# Fitting a minibinder to the helical face of a DUF47 protein

The surface covered by this binder is a helical face of a bacterial DUF47 family protein. It offers a mixed landscape: a stretch rich in acidic side chains, some exposed phenylalanines with polar neighbours, and a basic patch of lysine and arginine. The binder, a 93-residue miniprotein, meets it with two helices and the loop between them.

Target sequence: MFKLLFKKERQVQELIFGYLDNLKKTQEHFEQAMDCYFDFGLGENCDFLIAQTHKFESRADDIRNDIVEMMYSKVLIPESRGDIFRLLESIDLIPNHFEAVLFMVQSQKIKIPDFIVPSIREFMRVSLECCDLVIRQVDAYFNKTEDIKALVSTIDSHESRCDHMEREIVSKIFDADMDPFEKMQLKELVAQMGEIADQADRVSRSVYIINIKRRV

Starting binder sequence: MLRQIDGQLKLAEESIDDPDDEEDKKALFKFMQSMYKMIENLLKDISNSDDDDEDSEEKKKRLKKELKRLKKLMKKMEKLLDEDDDDDDDDDD

In silico complex, binder last:
């Protein structure tokens, strides 16, 4: 019985690590696609990086489906399945926000003025640090290696910084002498980018709650 | 700029080692060619500038290093593309 539980737990852990690895690759390609877009605009390099972002998101989603199938067809821990399933759904929204941002820049061909680029770049950097911390937190939960509560506090602090940065960027946009339609496009883009850190914070809180349940 | 080029090269290196189909390999090689042209244009812009100071020479040095690194990746990718197209079926008499 204990050998069977260790084998099934190890199988779930392996799928979780594969899932997190593909999420990290999705994030890395998203970052490079946006940096390419900021520096060079849309083009062959940016299009490649966007396509790579989608490729790794699709791989992560396939692995998520494998985890769900294993938990409902092969694993004998019914009380925890719902919590893990909801956690995986919540994590999956992070790369969905990456793709929503990329779709917005591609479809609307948004022009980002030079004066705002440094602010947007820093905003993205802090937002993606939130995602790095969430990936680390989820890994730590399954490996039982770190203080989950401490990571919640750090992620919350980063998300609060992101909220402040978003408001400052929007203020700069509306103070500028620009076409009102372009102001609204940029505001919408920045708002969509803000969902990345917001979703990371939601995932972090979910991990914390599940961790508390398991300790009891 | 230079940090971004390094980041893109790292992703290209990782993509070579990942199992891909023929279409993905061709897309990756096209990406490398586009990067090569981008680096050449940056070097040309620095050479056409009258700023022959220490910062310009350091930028040239870093870009040439990245170009050498990219040439290695492109050569490796060309071998992988040739292996997929390796049809030595010359027994048609």
């Amino acid at each position: 019985m204990f050998k069977l539980l260790f084998k099934k737990e190890r199988q779930v852990q392996e799928l979780i690590f594969g899932y997190l690895d593909n999420l990290k690759k999705t994030q890395e390609h998203f970052e490079q696609a946006m940096d390419c877009y900021f520096d060079f605009g849309l083009g062959e390099n940016c299009d490649f990086l966007i396509a790579q972002t989608h490729k790794f998101e699709s791989r992560a989603d396939d692995i998520r489906n494998d985890i769900v199938e294993m938990m409902y067809s092969k694993v004998l821990i019914p009380e925890s399945r719902g919590d893990i399933f909801r956690l995986l759904e919540s994590i999956d929204l992070i790369p969905n926000h990456f793709e929503a941002v990329l779709f917005m820049v591609q479809s609307q061909k948004i022009k980002i003025p030079d004066f705002i680029v440094p602010s947007i770049r820093e905003f993205m950097r802090v937002s993606l640090e939130c995602c790095d911390l969430v990936i680390r937190q989820v890994d730590a939960y399954f490996n039982k290696t770190e203080d989950i509560k401490a990571l919640v506090s750090t992620i919350d602090s980063h998300e609060s910084r992101c909220d402040h940065m978003e408001r400052e960027i929007v203020s700069k946009i509306f103070d500028a002498d620009m076409d009102p339609f372009e102001k609204m496009q940029l505001k919408e883009l920045v708002a969509q980018m803000g969902e990345i850190a917001d979703q990371a914070d939601r995932v972090s809180r979910s991990v914390y709650i599940i961790n508390i349940k398991r300790r009891v | 700029m230079l940090r971004q080029i390094d980041g893109q090269l790292k992703l290209a290196e990782e993509s070579i080692d990942d199992p891909d189909d023929e279409e993905d390999k061709k897309a990756l090689f096209k990406f490398m060619q586009s990067m090569y042209k981008m680096i050449e244009n940056l070097l040309k812009d620095i050479s056409n500038s009258d700023d022959d100071d220490e910062d310009s020479e350091e930028k040239k040095k870093r870009l040439k290093k990245e170009l050498k690194r990219l040439k290695k990746l492109m050569k490796k990718m060309e071998k992988l593309l040739d292996e997929d197209d390796d049809d030595d079926d010359d027994d048609d008499d």

All structures and binding outcomes here are computed predictions, and none has been measured. In each trial, a script mutates the current lead, meaning the best design so far, and the variant is compared with that lead. Mutations are always in the binder.

## Trial 1: Gly7→Gln and Ser15→Thr

Both positions lie in the binder's first helix, where Gly7 grazes target Gln32 and Ser15 brushes target His29 and Gln52. In silico, the double mutant's affinity is on par with that of the starting design, which remains the lead.

Gln7 only skims target Gln32 and Asp35, and Thr15 stays in faint contact with target Gln52. The binder's Gln4 picks up contacts, but with no evident net benefit.

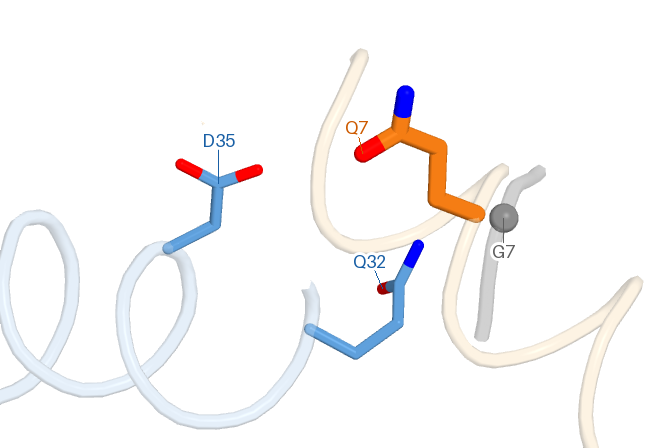
Gly7→Gln, with the old residue in gray, the new side chain in orange, and target Gln32 and Asp35 in blue. These views use one predicted model apiece and draw its polar contacts as dashes; the text counts only contacts that most of the models share.

## Trial 2: Ala27→Asp

Ala27, in the binder's second helix, rests against target Phe48. Per the model, Ala27→Asp probably leaves recognition of the target intact, and the lead is unchanged.

Aspartate rests on the same ring. The position may be exposed enough for its charge to stay in water.

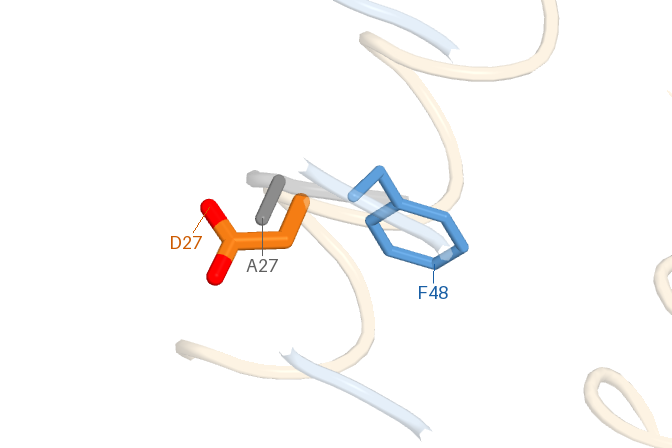
Ala27→Asp beside target Phe48.

## Trial 3: Asp20→Gln and Leu28→Phe

Asp20, in the binder's loop, forms a salt bridge with target Lys55, while Leu28 in the second helix leans on target Phe48. With both mutations, the binder is predicted to hold the target less tightly, so they are dropped.

The variant has no reliable modelled placement. Lost charge or added bulk could be responsible, but there are no contacts to check.

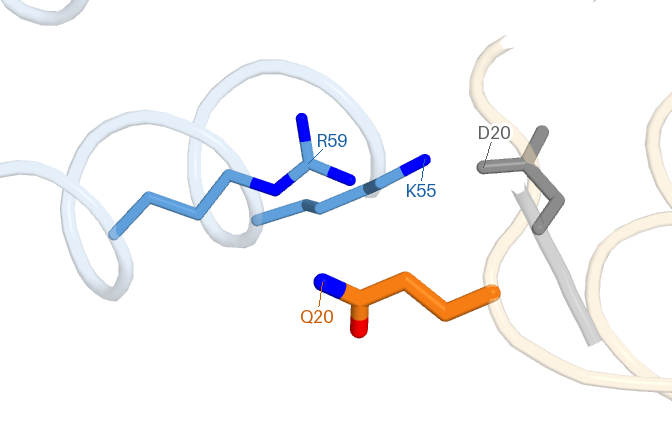
Asp20→Gln with target Lys55 and Arg59.

## Trial 4: Asp18→Trp

The binder's Asp18, also in the loop, pairs with the positive charge of target Arg59. In silico, affinity falls far below that of the current lead, and the mutation is discarded.

Again the model cannot place the binder with confidence. Tryptophan both removes a charge and adds a large ring, and this trial alone cannot separate those effects.

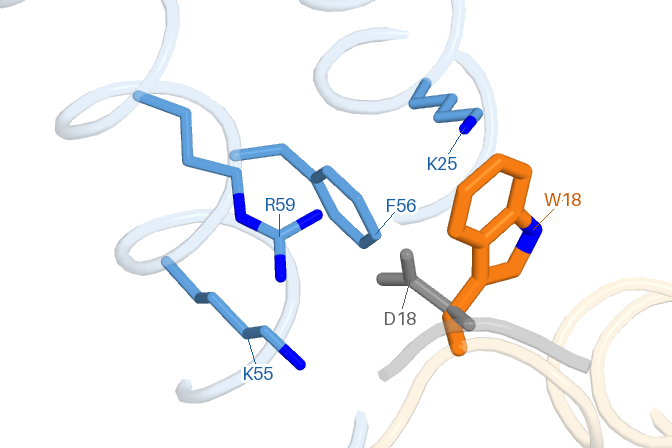
Asp18→Trp laid onto the earlier design's pose, with target Lys25, Lys55, Phe56 and Arg59.

## Trial 5: Asp18→Val

The same aspartate, the partner of target Arg59, now becomes a small branched residue. The model suggests that recognition is about unchanged, and the lead keeps Asp18.

Val18 makes no lasting contact with the target, so the salt bridge looks dispensable. By inference, tryptophan's problem is more likely its bulk than the missing charge.

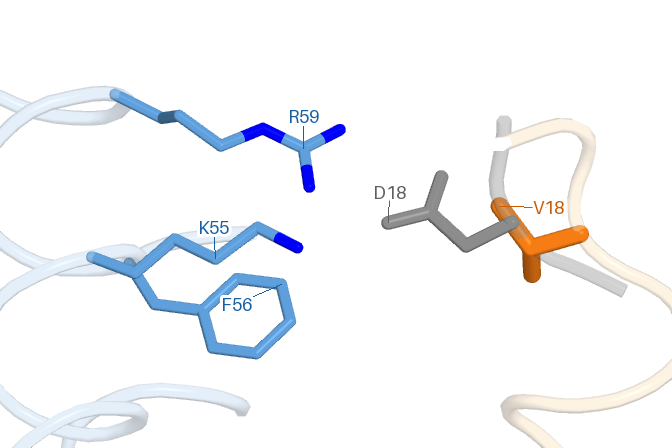
Asp18→Val with target Lys55, Phe56 and Arg59.

## Trial 6: Gln4→Thr

Early in the first helix, Gln4 lies against target Asp35 and Asp39 and hydrogen-bonds to the backbone of the former. With Gln4→Thr, the binder is predicted to bind far more tightly, and this variant becomes the current lead.

Thr4 hydrogen-bonds to target Asp39 and nestles against target Asp35 and Phe40. Elsewhere, binder Ile5 reaches target Phe40, and binder Gln8 and Ser34 gain hydrogen bonds to target Asn45 and Glu44, respectively. Threonine's short side chain offers a hydroxyl to the acid and a methyl to the ring, which may let the helix settle more snugly.

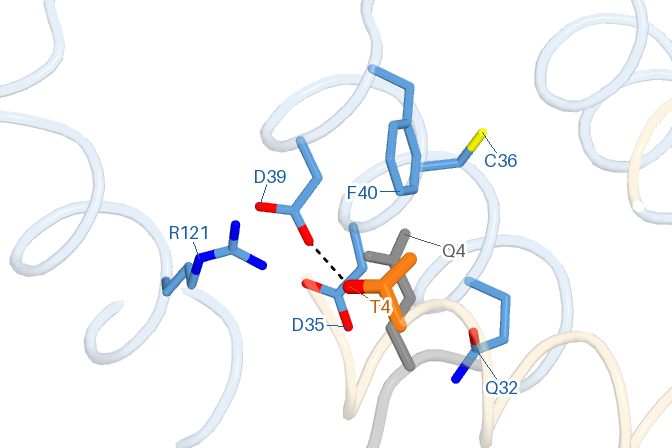
Gln4→Thr among target Gln32, Asp35, Cys36, Asp39, Phe40 and Arg121.

## Trial 7: Phe31→Leu

From the second helix, Phe31 spreads across target Asn45, Phe48 and Leu49. The leucine variant's computed affinity drops steeply, so Phe31 stays.

Leu31 reaches only target Phe48. Other contacts shift too, and binder Gln8 loses its packing against target Leu49. Leucine is still hydrophobic, so this patch probably needs the breadth of the aromatic ring.

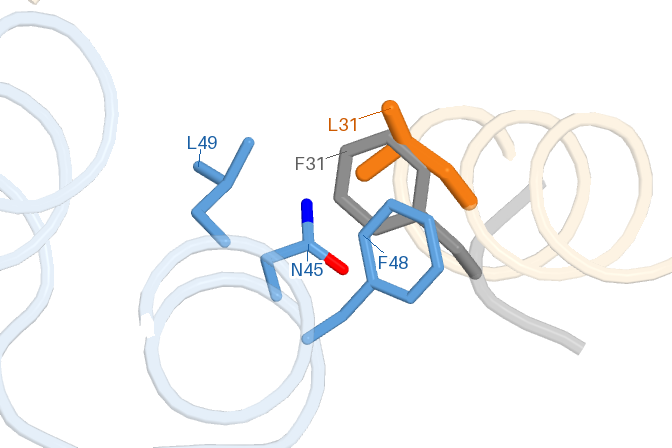
Phe31→Leu facing target Asn45, Phe48 and Leu49.

## Trial 8: Leu11→Ser and Met38→Gln

Leu11 in the first helix sits against target His29 and Gln32, and Met38 in the second touches target Phe40. Per the model, the pair probably enhances recognition, and both mutations join the lead.

Ser11 hydrogen-bonds to target His29. Gln38 keeps the contact with target Phe40 and adds a hydrogen bond to target Asn45, while binder Arg3 gains salt bridges to target Glu31 and Asp35. Polar side chains may suit these partly polar surroundings, though this trial cannot divide the credit.

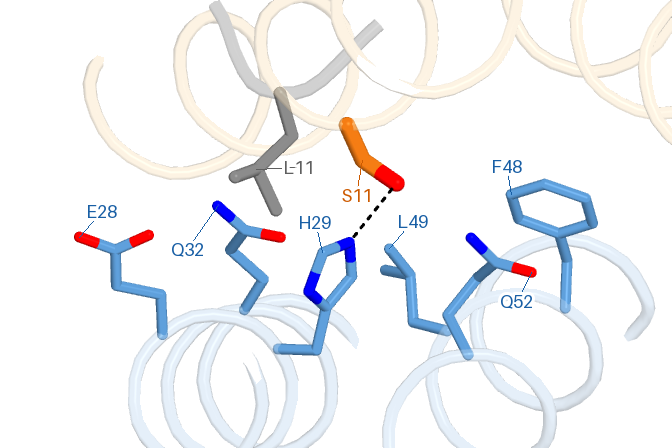
Leu11→Ser with target Glu28, His29, Gln32, Phe48, Leu49 and Gln52.

## Trial 9: Gly7→Phe and Asp18→Phe

In the current lead, Gly7 makes a backbone hydrogen bond with target Gln32, and Asp18 still pairs with target Arg59. With two new phenylalanines, predicted binding is much weaker, and neither is kept.

Phe7 lies against target Glu31 and Gln32, Phe18 finds no stable partner, and binder Gln38 loses its hydrogen bond to target Asn45. A poorly tolerated ring at position 18 would fit the tryptophan and valine results, but Phe7 may also contribute.

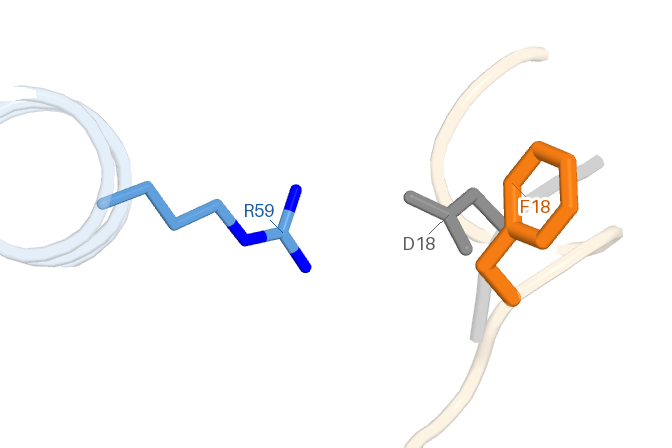
Asp18→Phe with target Arg59.

## Trial 10: Asp24→Glu

Asp24, in the second helix, makes only glancing contact with target Lys55 in this lead. In silico, the glutamate variant's affinity improves, and it takes over as the current lead.

Glu24 lies along target Lys55, forms a salt bridge with it and hydrogen-bonds to target Gln52. Binder Asp18 also gains backbone hydrogen bonds with target Lys55 and Arg59. Since the charge is unchanged, the gain likely comes from the reach of one extra methylene group.

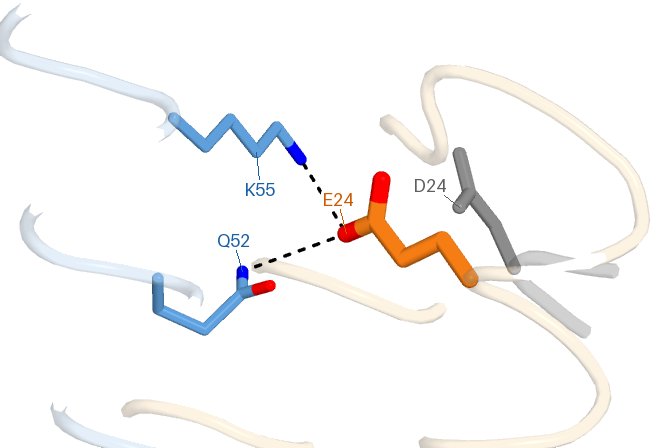
Asp24→Glu beside target Gln52 and Lys55.

## Trial 11: Met35→Lys

Met35, in the second helix, has just a slight contact with target Asn45. According to the model, Met35→Lys probably impairs recognition severely, so methionine stays.

Lys35 merely brushes target Phe40 and Asn45, while binder Arg3 loses its salt bridges and binder Thr4 loses contact with target Cys36. The local contacts do not explain so large a drop. Possibly methionine helps hold the binder's own helices together.

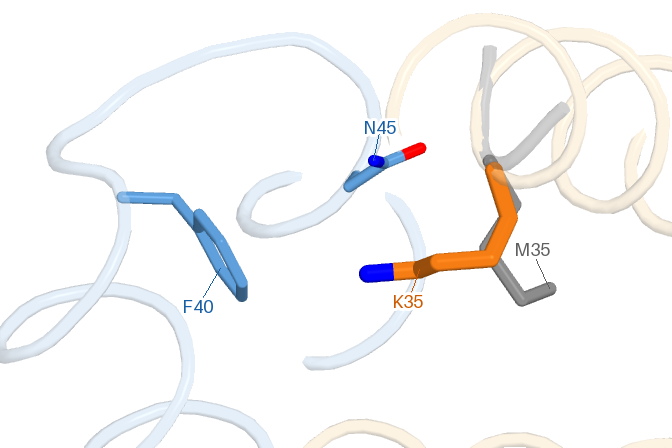
Met35→Lys near target Phe40 and Asn45.

## Trial 12: Ser11→Leu

Ser11, which hydrogen-bonds to target His29, returns to leucine while binder Gln38 stays in place. With this reversal, the modelled binder appears to bind less tightly, and the lead keeps serine.

Leu11 again rests on target His29 and Gln32, but the hydrogen bond goes, as do the salt bridges from binder Arg3. This isolates a benefit of Ser11, perhaps because a small polar residue seats the first helix better. Gln38's own contribution remains unknown.

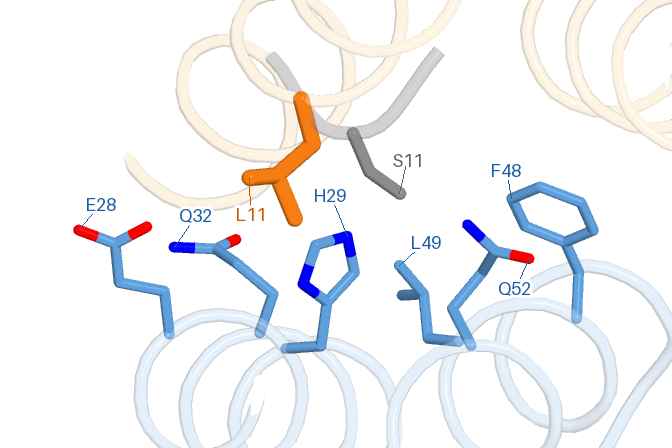
Ser11→Leu with target Glu28, His29, Gln32, Phe48, Leu49 and Gln52.

## Trial 13: Arg3→Gln and Ile5→Phe

In the first helix, Arg3 bridges to target Glu31 and Asp35 while lying near the like-charged target Arg121. Binder Ile5 touches target Phe40. The double mutant's computed affinity declines, and the lead stands.

Gln3 has no persistent target contact. Phe5 still meets target Phe40, but binder Leu42 no longer does. The lost salt bridges may outweigh any relief from repulsion, or the larger ring may crowd its neighbours.

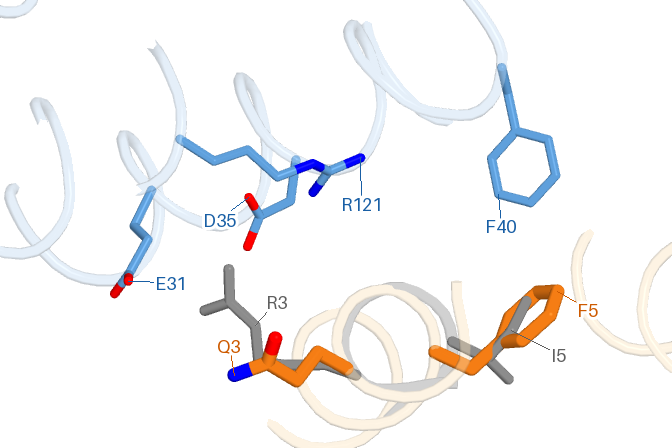
Arg3→Gln and Ile5→Phe with target Glu31, Asp35, Phe40 and Arg121.

## Trial 14: Lys10→Gln

Lys10, in the first helix, only grazes target Gln32. Per the model, Lys10→Gln probably makes little difference to recognition, and it is not carried forward.

Gln10 grazes the same residue, suggesting a peripheral position. New hydrogen bonds from binder Gly7 and Ser15 bring no clear predicted gain.

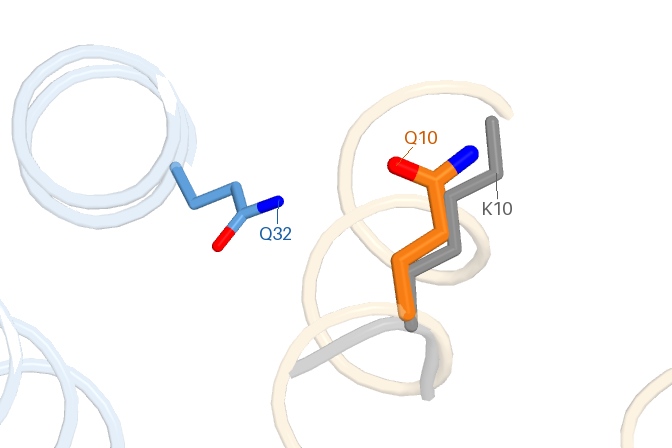
Lys10→Gln near target Gln32.

## Trial 15: Glu24→Gln and Leu28→Phe

In the second helix, Glu24 engages target Gln52 and Lys55, and Leu28 leans on target Phe48. With these mutations, the binder is expected to bind less tightly, so neither is adopted.

Gln24 loses the salt bridge and hydrogen bond and scarcely reaches target Lys55, while Phe28 still meets target Phe48. Lost charge is a plausible cause. However, Leu28→Phe also features in trial 3 and is never tested alone, so it may share the blame.

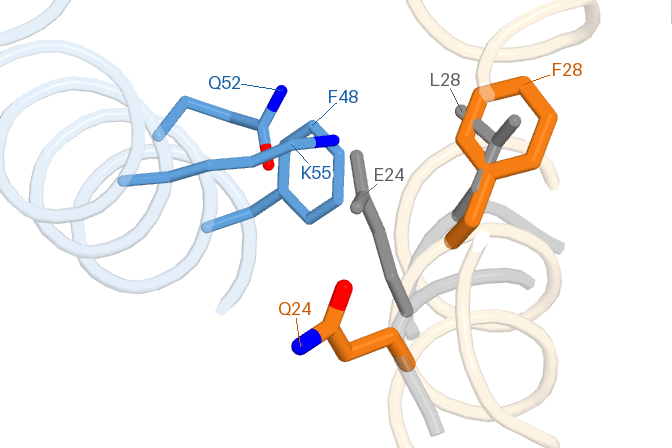
Glu24→Gln and Leu28→Phe with target Phe48, Gln52 and Lys55.

## What this target wants from a binder

The best design overall is the lead from trial 10, carrying Gln4→Thr, Leu11→Ser, Asp24→Glu and Met38→Gln. It is predicted to bind far better than the starting design, and its interface is modelled with confidence.

Final binder sequence: MLRTIDGQLKSAEESIDDPDDEEEKKALFKFMQSMYKQIENLLKDISNSDDDDEDSEEKKKRLKKELKRLKKLMKKMEKLLDEDDDDDDDDDD

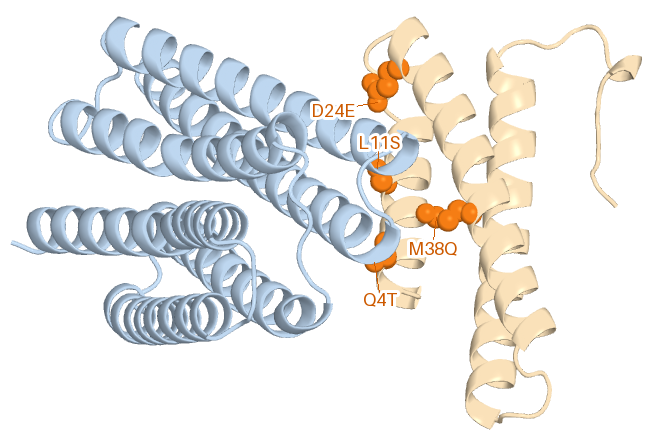
The whole final complex, with the target in pale blue, the binder in pale orange and the side chains that differ from the start as orange spheres.

Along the binder's first helix, the predictions favor compact hydrogen-bonding side chains: threonine at position 4, against target Asp39 and Phe40, and serine at position 11, facing target His29. Binder Arg3 complements target Glu31 and Asp35, although its value is not tested separately.

Along the second helix, they favor glutamate at position 24, long enough to reach target Gln52 and Lys55, and phenylalanine at position 31, covering target Asn45, Phe48 and Leu49. The remaining packing centres on the target's phenylalanines, with binder Ala27 and Leu28 against target Phe48, and binder Met1, Ile5, Gln38 and Leu42 around target Phe40.

The predictions argue against a bulky aromatic at binder position 18, leucine at 11 or 31, and lysine at 35, and they give some cause for caution about phenylalanine at 28. They are more forgiving of glutamine at 10, valine at 18 and aspartate at 27. Overall, they favor matching side-chain length and polarity to each patch of the target over adding bulk.